Scientist: The target is a Rap1a/Tai family immunity protein from Methylobacterium oxalidis.

Target sequence: MRRPLVWAVPLLLVSSVHVEAMSGNELHELCKAPSTSQRYALGLRYTLGEMSAADASGSARRSYCRAYGMKVEQAHRTVCRWLKLNPRHRHEAAGPLVGSALREIWPCAKQL

Starting minibinder sequence: MSEKEEELVENAAVLLYVRSSDGESEESLIKALADFVKEAGSEDLPELLDLVLDGFSRKSGASKETIERIYKGVVEEVKQ

The predicted pose of the binder on its target:
Amino acid sequence: MRRPLVWAVPLLLVSSVHVEAMSGNELHELCKAPSTSQRYALGLRYTLGEMSAADASGSARRSYCRAYGMKVEQAHRTVCRWLKLNPRHRHEAAGPLVGSALREIWPCAKQL
Amino acid sequence: MSEKEEELVENAAVLLYVRSSDGESEESLIKALADFVKEAGSEDLPELLDLVLDGFSRKSGASKETIERIYKGVVEEVKQ
């Protein structure tokens, strides 16, 4: 079943999880909060979680490639900027949007 | 501890962890946490700080001495 952040989430998920998947609209709102606020921290935590899941899935199918020296909050600000510039996508689930945003700036190198 | 308080603690610990991992200074972490707890409006600041910094320590591996300096710095910053 779904992990954070849905109501009626499968019991295998953390007890503090949302029952519904976060939308790009919701993540965009968290992005706009002051950078030391609880809301901003939640958005930052979401981006970190998506990056960690991508790292855990292995490098073969990763949708973006971490550049040398890329920092987590730099990645998060990139996601936030992308959401600002792509309002037509905000209704979609936030997880895939994090990947799309990071791939746009940090694409994996082509290997020919 | 309530679900809301658990979320608050985890959000703060992650904020500190990310910024520490990104190379932000101890002073910057102190100011960020002070601003965070002022906005949160906790009824028990010592307890909140203990929980947040325990979470930060577990994530970052920060030394006890570092944790104590951050705690003291936040208490002092919040007084102002």

Colleague: Nothing here is measured in a lab; both the structures and the effects are computed predictions.

Scientist: What does the binder replacement D44→N do?

Colleague: It is predicted to weaken binding. This loop position loses a negative charge, but neither side chain keeps in contact with the target, so the contacts don't explain the loss.

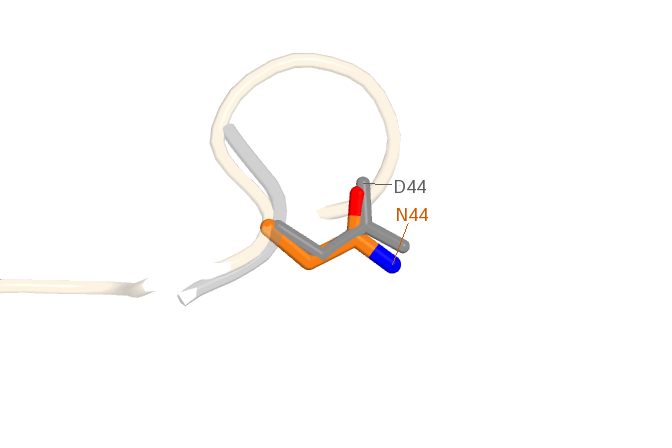
Binder D44→N, with no target residue near enough to draw; close-ups show old side chains in gray, new ones in orange and target residues in blue. Each close-up shows one of several predicted models, with close polar atoms joined by dashes; the discussion ignores those that don't recur across predictions.

Scientist: What about E10→R, in the binder's first helix?

Colleague: The modelled interaction gets weaker. Both side chains rest against target R45, but arginine brings positive charge beside positive charge, probably causing repulsion.

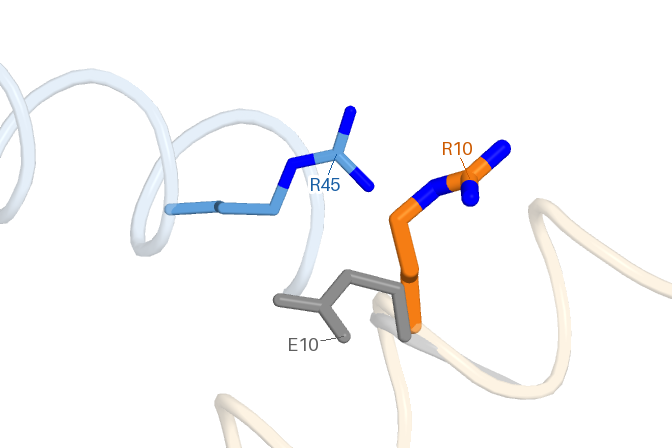
Binder E10→R beside target R45.

Scientist: And R19→F, further along that helix?

Colleague: That is predicted to be very damaging. Binder R19 hydrogen-bonds to the backbone of target S35 and forms a salt bridge with target E73. A phenylalanine side chain can do neither, which may be why the mutant has no reliable placement on the target.

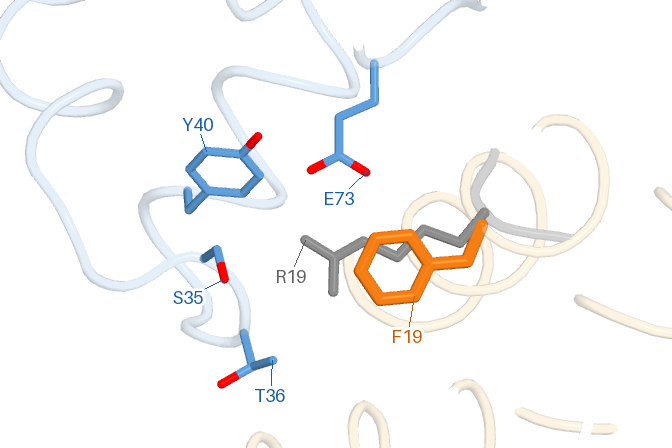
Binder R19→F, overlaid on the earlier pose, with target S35, T36, Y40 and E73.

Scientist: How does D35→E fare, in the second helix?

Colleague: It is predicted to be tolerated, without gain, so D35 stays. Either acid lies against target T36, and the extra length seems to matter little.

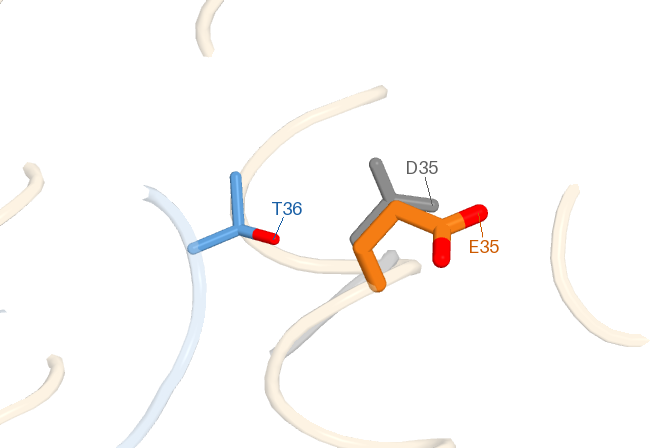
Binder D35→E beside target T36.

Scientist: What happens with R19→V?

Colleague: Predicted binding falls sharply, and the mutant's position is uncertain. Valine also cannot reproduce arginine's bonds to target S35 and E73. Since a small and a large hydrophobic residue both suffer, losing those polar links is the likely cause.

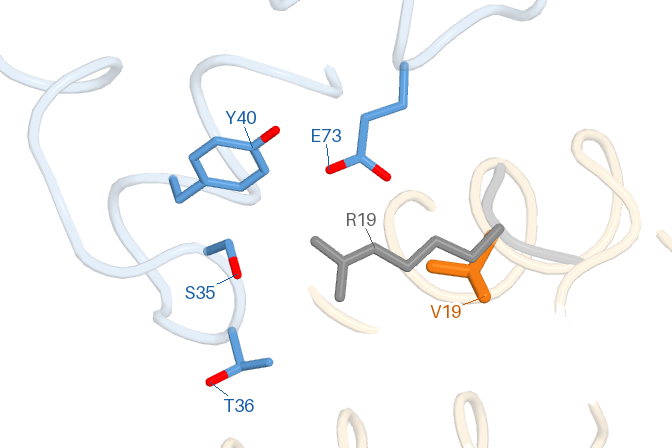
Binder R19→V, overlaid on the earlier pose, with target S35, T36, Y40 and E73.

Scientist: And D22→E, in the first helix?

Colleague: It is predicted to weaken binding. Glutamate keeps aspartate's hydrogen bonds to the backbone of target V72 and E73, but the bond from its own backbone to target K71 disappears. Elsewhere, binder L15, R19 and E39 gain packing against target Y40, S35 and Q38 respectively, while binder D35 leaves target T36. The longer side chain may shift the whole binder.

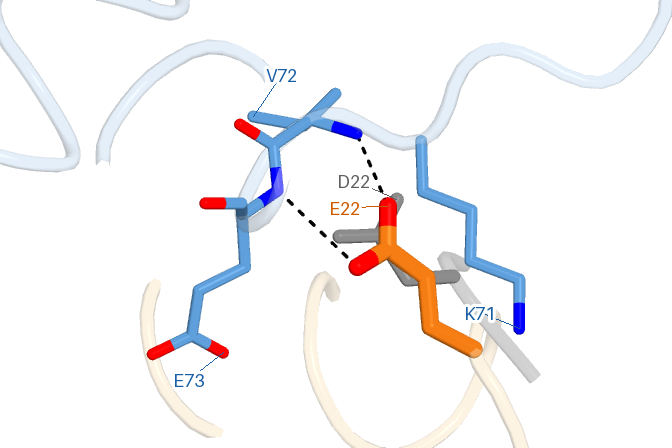
Binder D22→E with target K71, V72 and E73.

Scientist: What does Y71→F do, in the binder's fourth helix?

Colleague: The modelled interaction gets stronger, so this mutant replaces the start as the best design so far. The ring loses its hydroxyl, but neither version has a lasting contact with the target, leaving the gain unexplained.

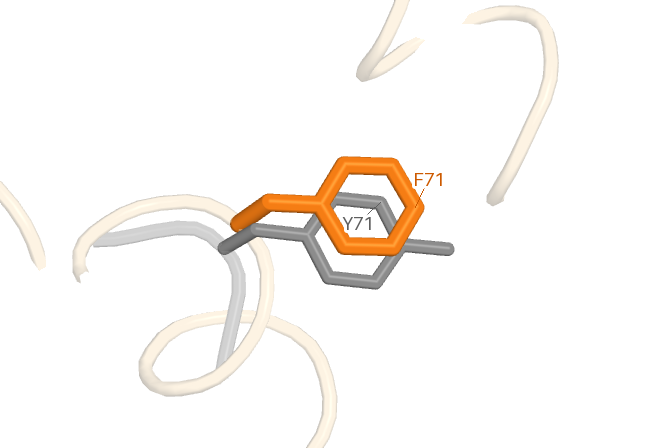
Binder Y71→F, with no target residue near enough to draw.

Scientist: On that background, what about E24→H?

Colleague: It is predicted to be advantageous and is carried forward. This binder loop holds glutamate near the likewise negative target E73, whereas histidine only grazes that residue. The benefit probably comes from relieving repulsion.

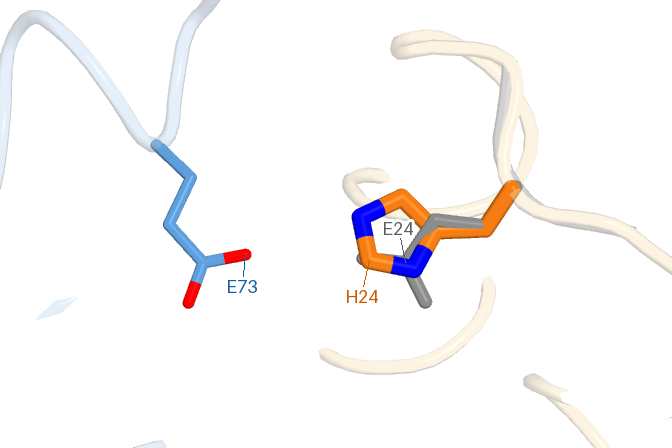
Binder E24→H beside target E73.

Scientist: How about V18→T, in the first helix?

Colleague: Modelled binding is much weaker than for the best design so far. Valine nestles against target L44 and V72. Threonine keeps those contacts and also meets target E73, but binder Y17 loses touch with target L48. Although the shapes are similar, a hydroxyl probably suits this hydrophobic patch poorly.

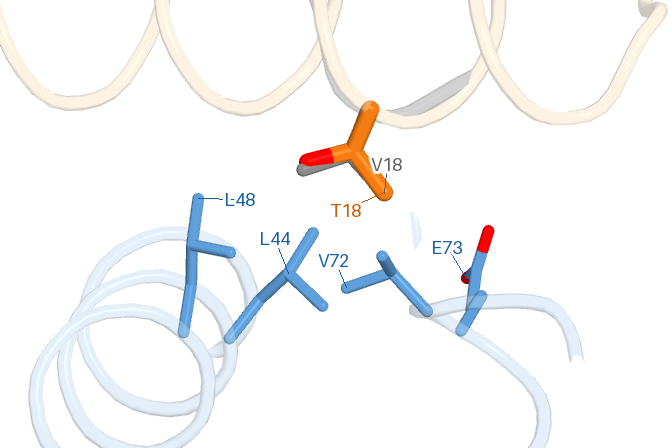
Binder V18→T with target L44, L48, V72 and E73.

Scientist: And F36→N, in the second helix?

Colleague: That is predicted to strengthen binding, and it joins F71 and H24 in the best design so far. Phenylalanine simply leans on target S37 and Q38. Asparagine stays against Q38 and hydrogen-bonds to it and to the backbone of target T36. Binder N11 and the backbone of binder L8 also gain hydrogen bonds to Q38, suggesting that a smaller, polar residue lets a network form around that glutamine.

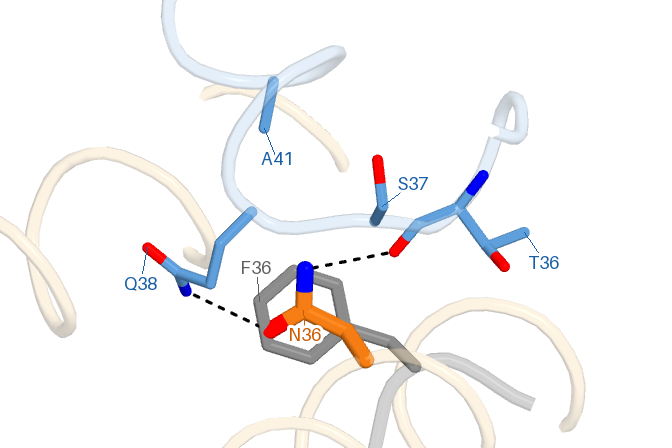
Binder F36→N with target T36, S37, Q38 and A41.

Scientist: What comes of A12→S, in the first helix?

Colleague: Predicted binding is essentially unchanged, so A12 stays. Alanine only brushes target Q38, while serine hydrogen-bonds to it. Perhaps the new bond merely repays the cost of taking the hydroxyl out of water.

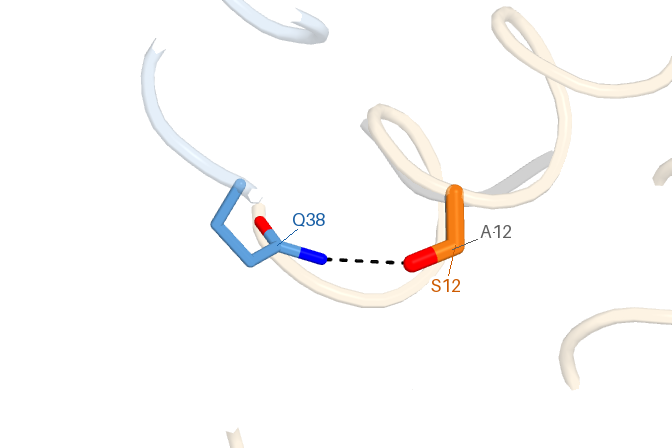
Binder A12→S beside target Q38.

Scientist: And next door, N11→L?

Colleague: The modelled interaction weakens. Asparagine hydrogen-bonds to target Q38 and R45 while touching L42. Leucine sits against all of these and target A41, but the wider packing apparently cannot make up for the lost bonds.

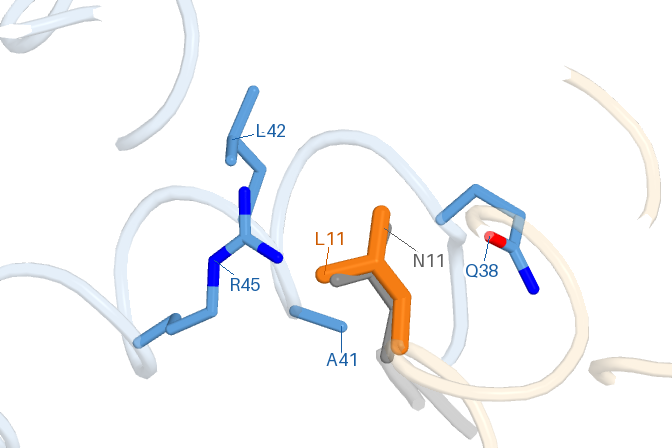
Binder N11→L with target Q38, A41, L42 and R45.

Scientist: What does N36→S do?

Colleague: It is predicted to weaken binding greatly. Serine still hydrogen-bonds to target Q38, but loses asparagine's packing there and its bond to the target T36 backbone. The bond from binder L8's backbone to Q38 goes too. Serine is polar, but probably too short to sustain the network.

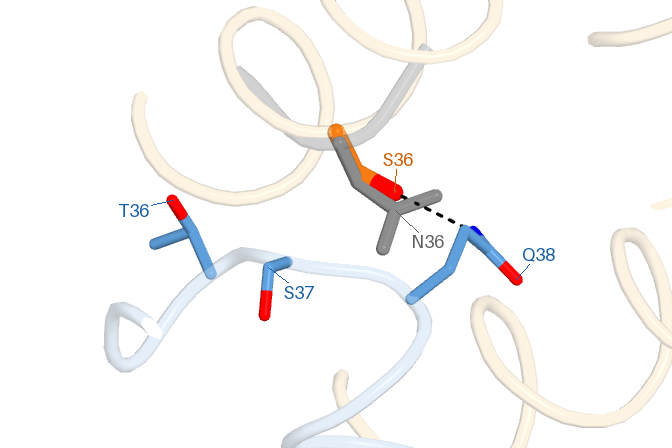
Binder N36→S with target T36, S37 and Q38.

Scientist: How does N11→F fare?

Colleague: The prediction is a large loss of binding, with no dependable arrangement of the complex. The ring cannot supply asparagine's hydrogen bonds to target Q38 and R45, and its bulk may crowd the site.

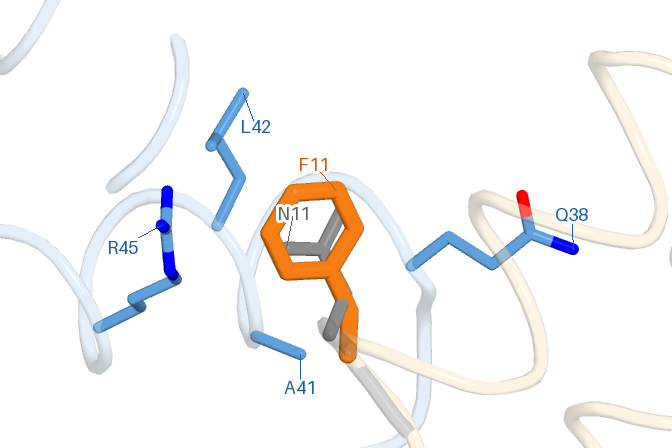
Binder N11→F with target Q38, A41, L42 and R45.

Scientist: What about V18→M?

Colleague: It is predicted to be severely damaging, and the binder cannot be placed with confidence. Methionine is hydrophobic, but longer and more flexible than valine. Taken with threonine, this suggests that the patch at target L44 and V72 needs something both compact and nonpolar.

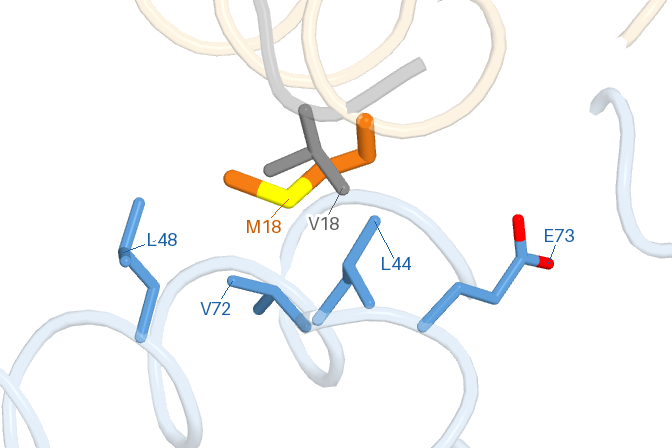
Binder V18→M with target L44, L48, V72 and E73.

Scientist: And D35→N?

Colleague: The modelled interaction holds about level, and D35 is retained. Asparagine touches target T36 as aspartate does, so the charge here seems dispensable.

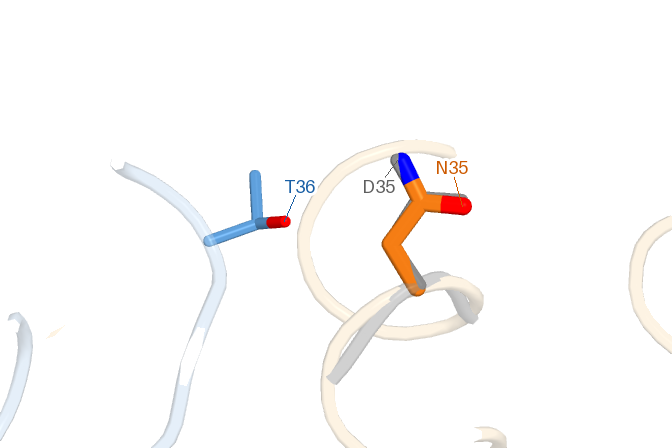
Binder D35→N beside target T36.

Scientist: What happens with D22→Q?

Colleague: Binding is predicted to become far weaker. Glutamine trades the like-charge pairing with target E73 for a hydrogen bond and still bonds to the backbone of target V72 and E73. However, its own backbone no longer bonds to target K71, and binder Y17 parts from target L48. Glutamate also loses the K71 bond, so aspartate's short reach may matter more than its charge.

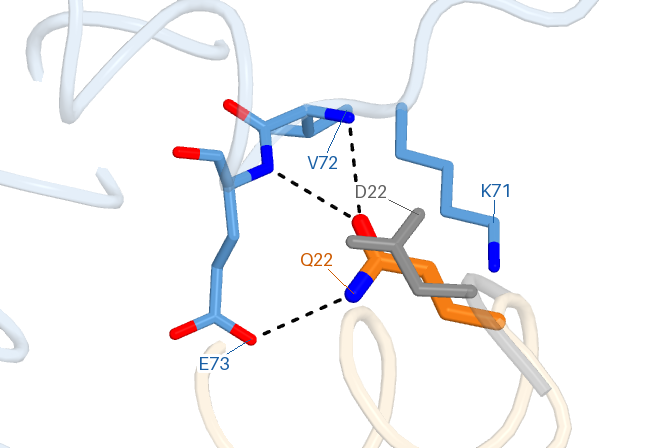
Binder D22→Q with target K71, V72 and E73.

Scientist: And N11→D?

Colleague: That replacement is predicted to be highly damaging, leaving no trustworthy bound position. An acid might seem suited to target R45, but aspartate lacks asparagine's hydrogen-bond donor, which the link to target Q38 may require.

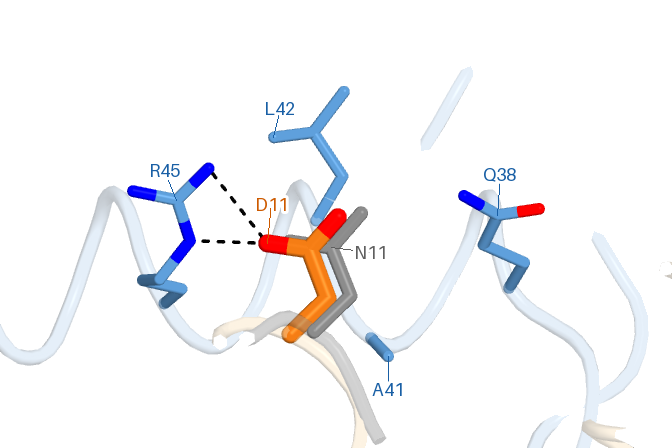
Binder N11→D with target Q38, A41, L42 and R45.

Scientist: Which design is best overall?

Colleague: The one carrying E24→H, F36→N and Y71→F. It is predicted to bind far better than the start, with a confidently modelled interface.

Its sequence is: MSEKEEELVENAAVLLYVRSSDGHSEESLIKALADNVKEAGSEDLPELLDLVLDGFSRKSGASKETIERIFKGVVEEVKQ

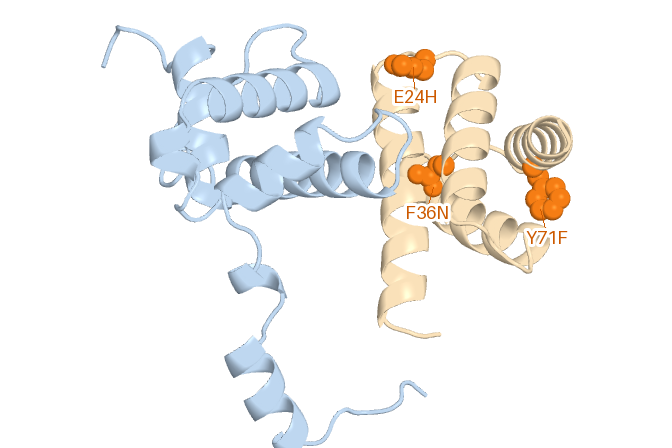
The whole final complex, with the target pale blue, the binder pale orange and the side chains changed by E24→H, F36→N and Y71→F as orange spheres.

Scientist: So what does this target want from a binder?

Colleague: The predictions favor an interface carried by the binder's first helix, with help from the second. They favor asparagines at binder positions 11 and 36 for hydrogen bonds around target Q38, and a compact, nonpolar valine at 18 against target L44 and V72. They also prefer arginine at binder position 19 to reach target S35 and E73, and a short aspartate at 22 beside target K71 to E73. Binder position 35 accepts conservative replacements, while the preference for phenylalanine at 71 remains unexplained.

The predictions argue against positive charge facing target R45 and an acid at binder position 24 near target E73. They also disfavor hydrophobic residues at binder positions 11 and 19, an acid at 11, a polar or longer residue at 18, a longer one at 22, and shortening 36 to serine.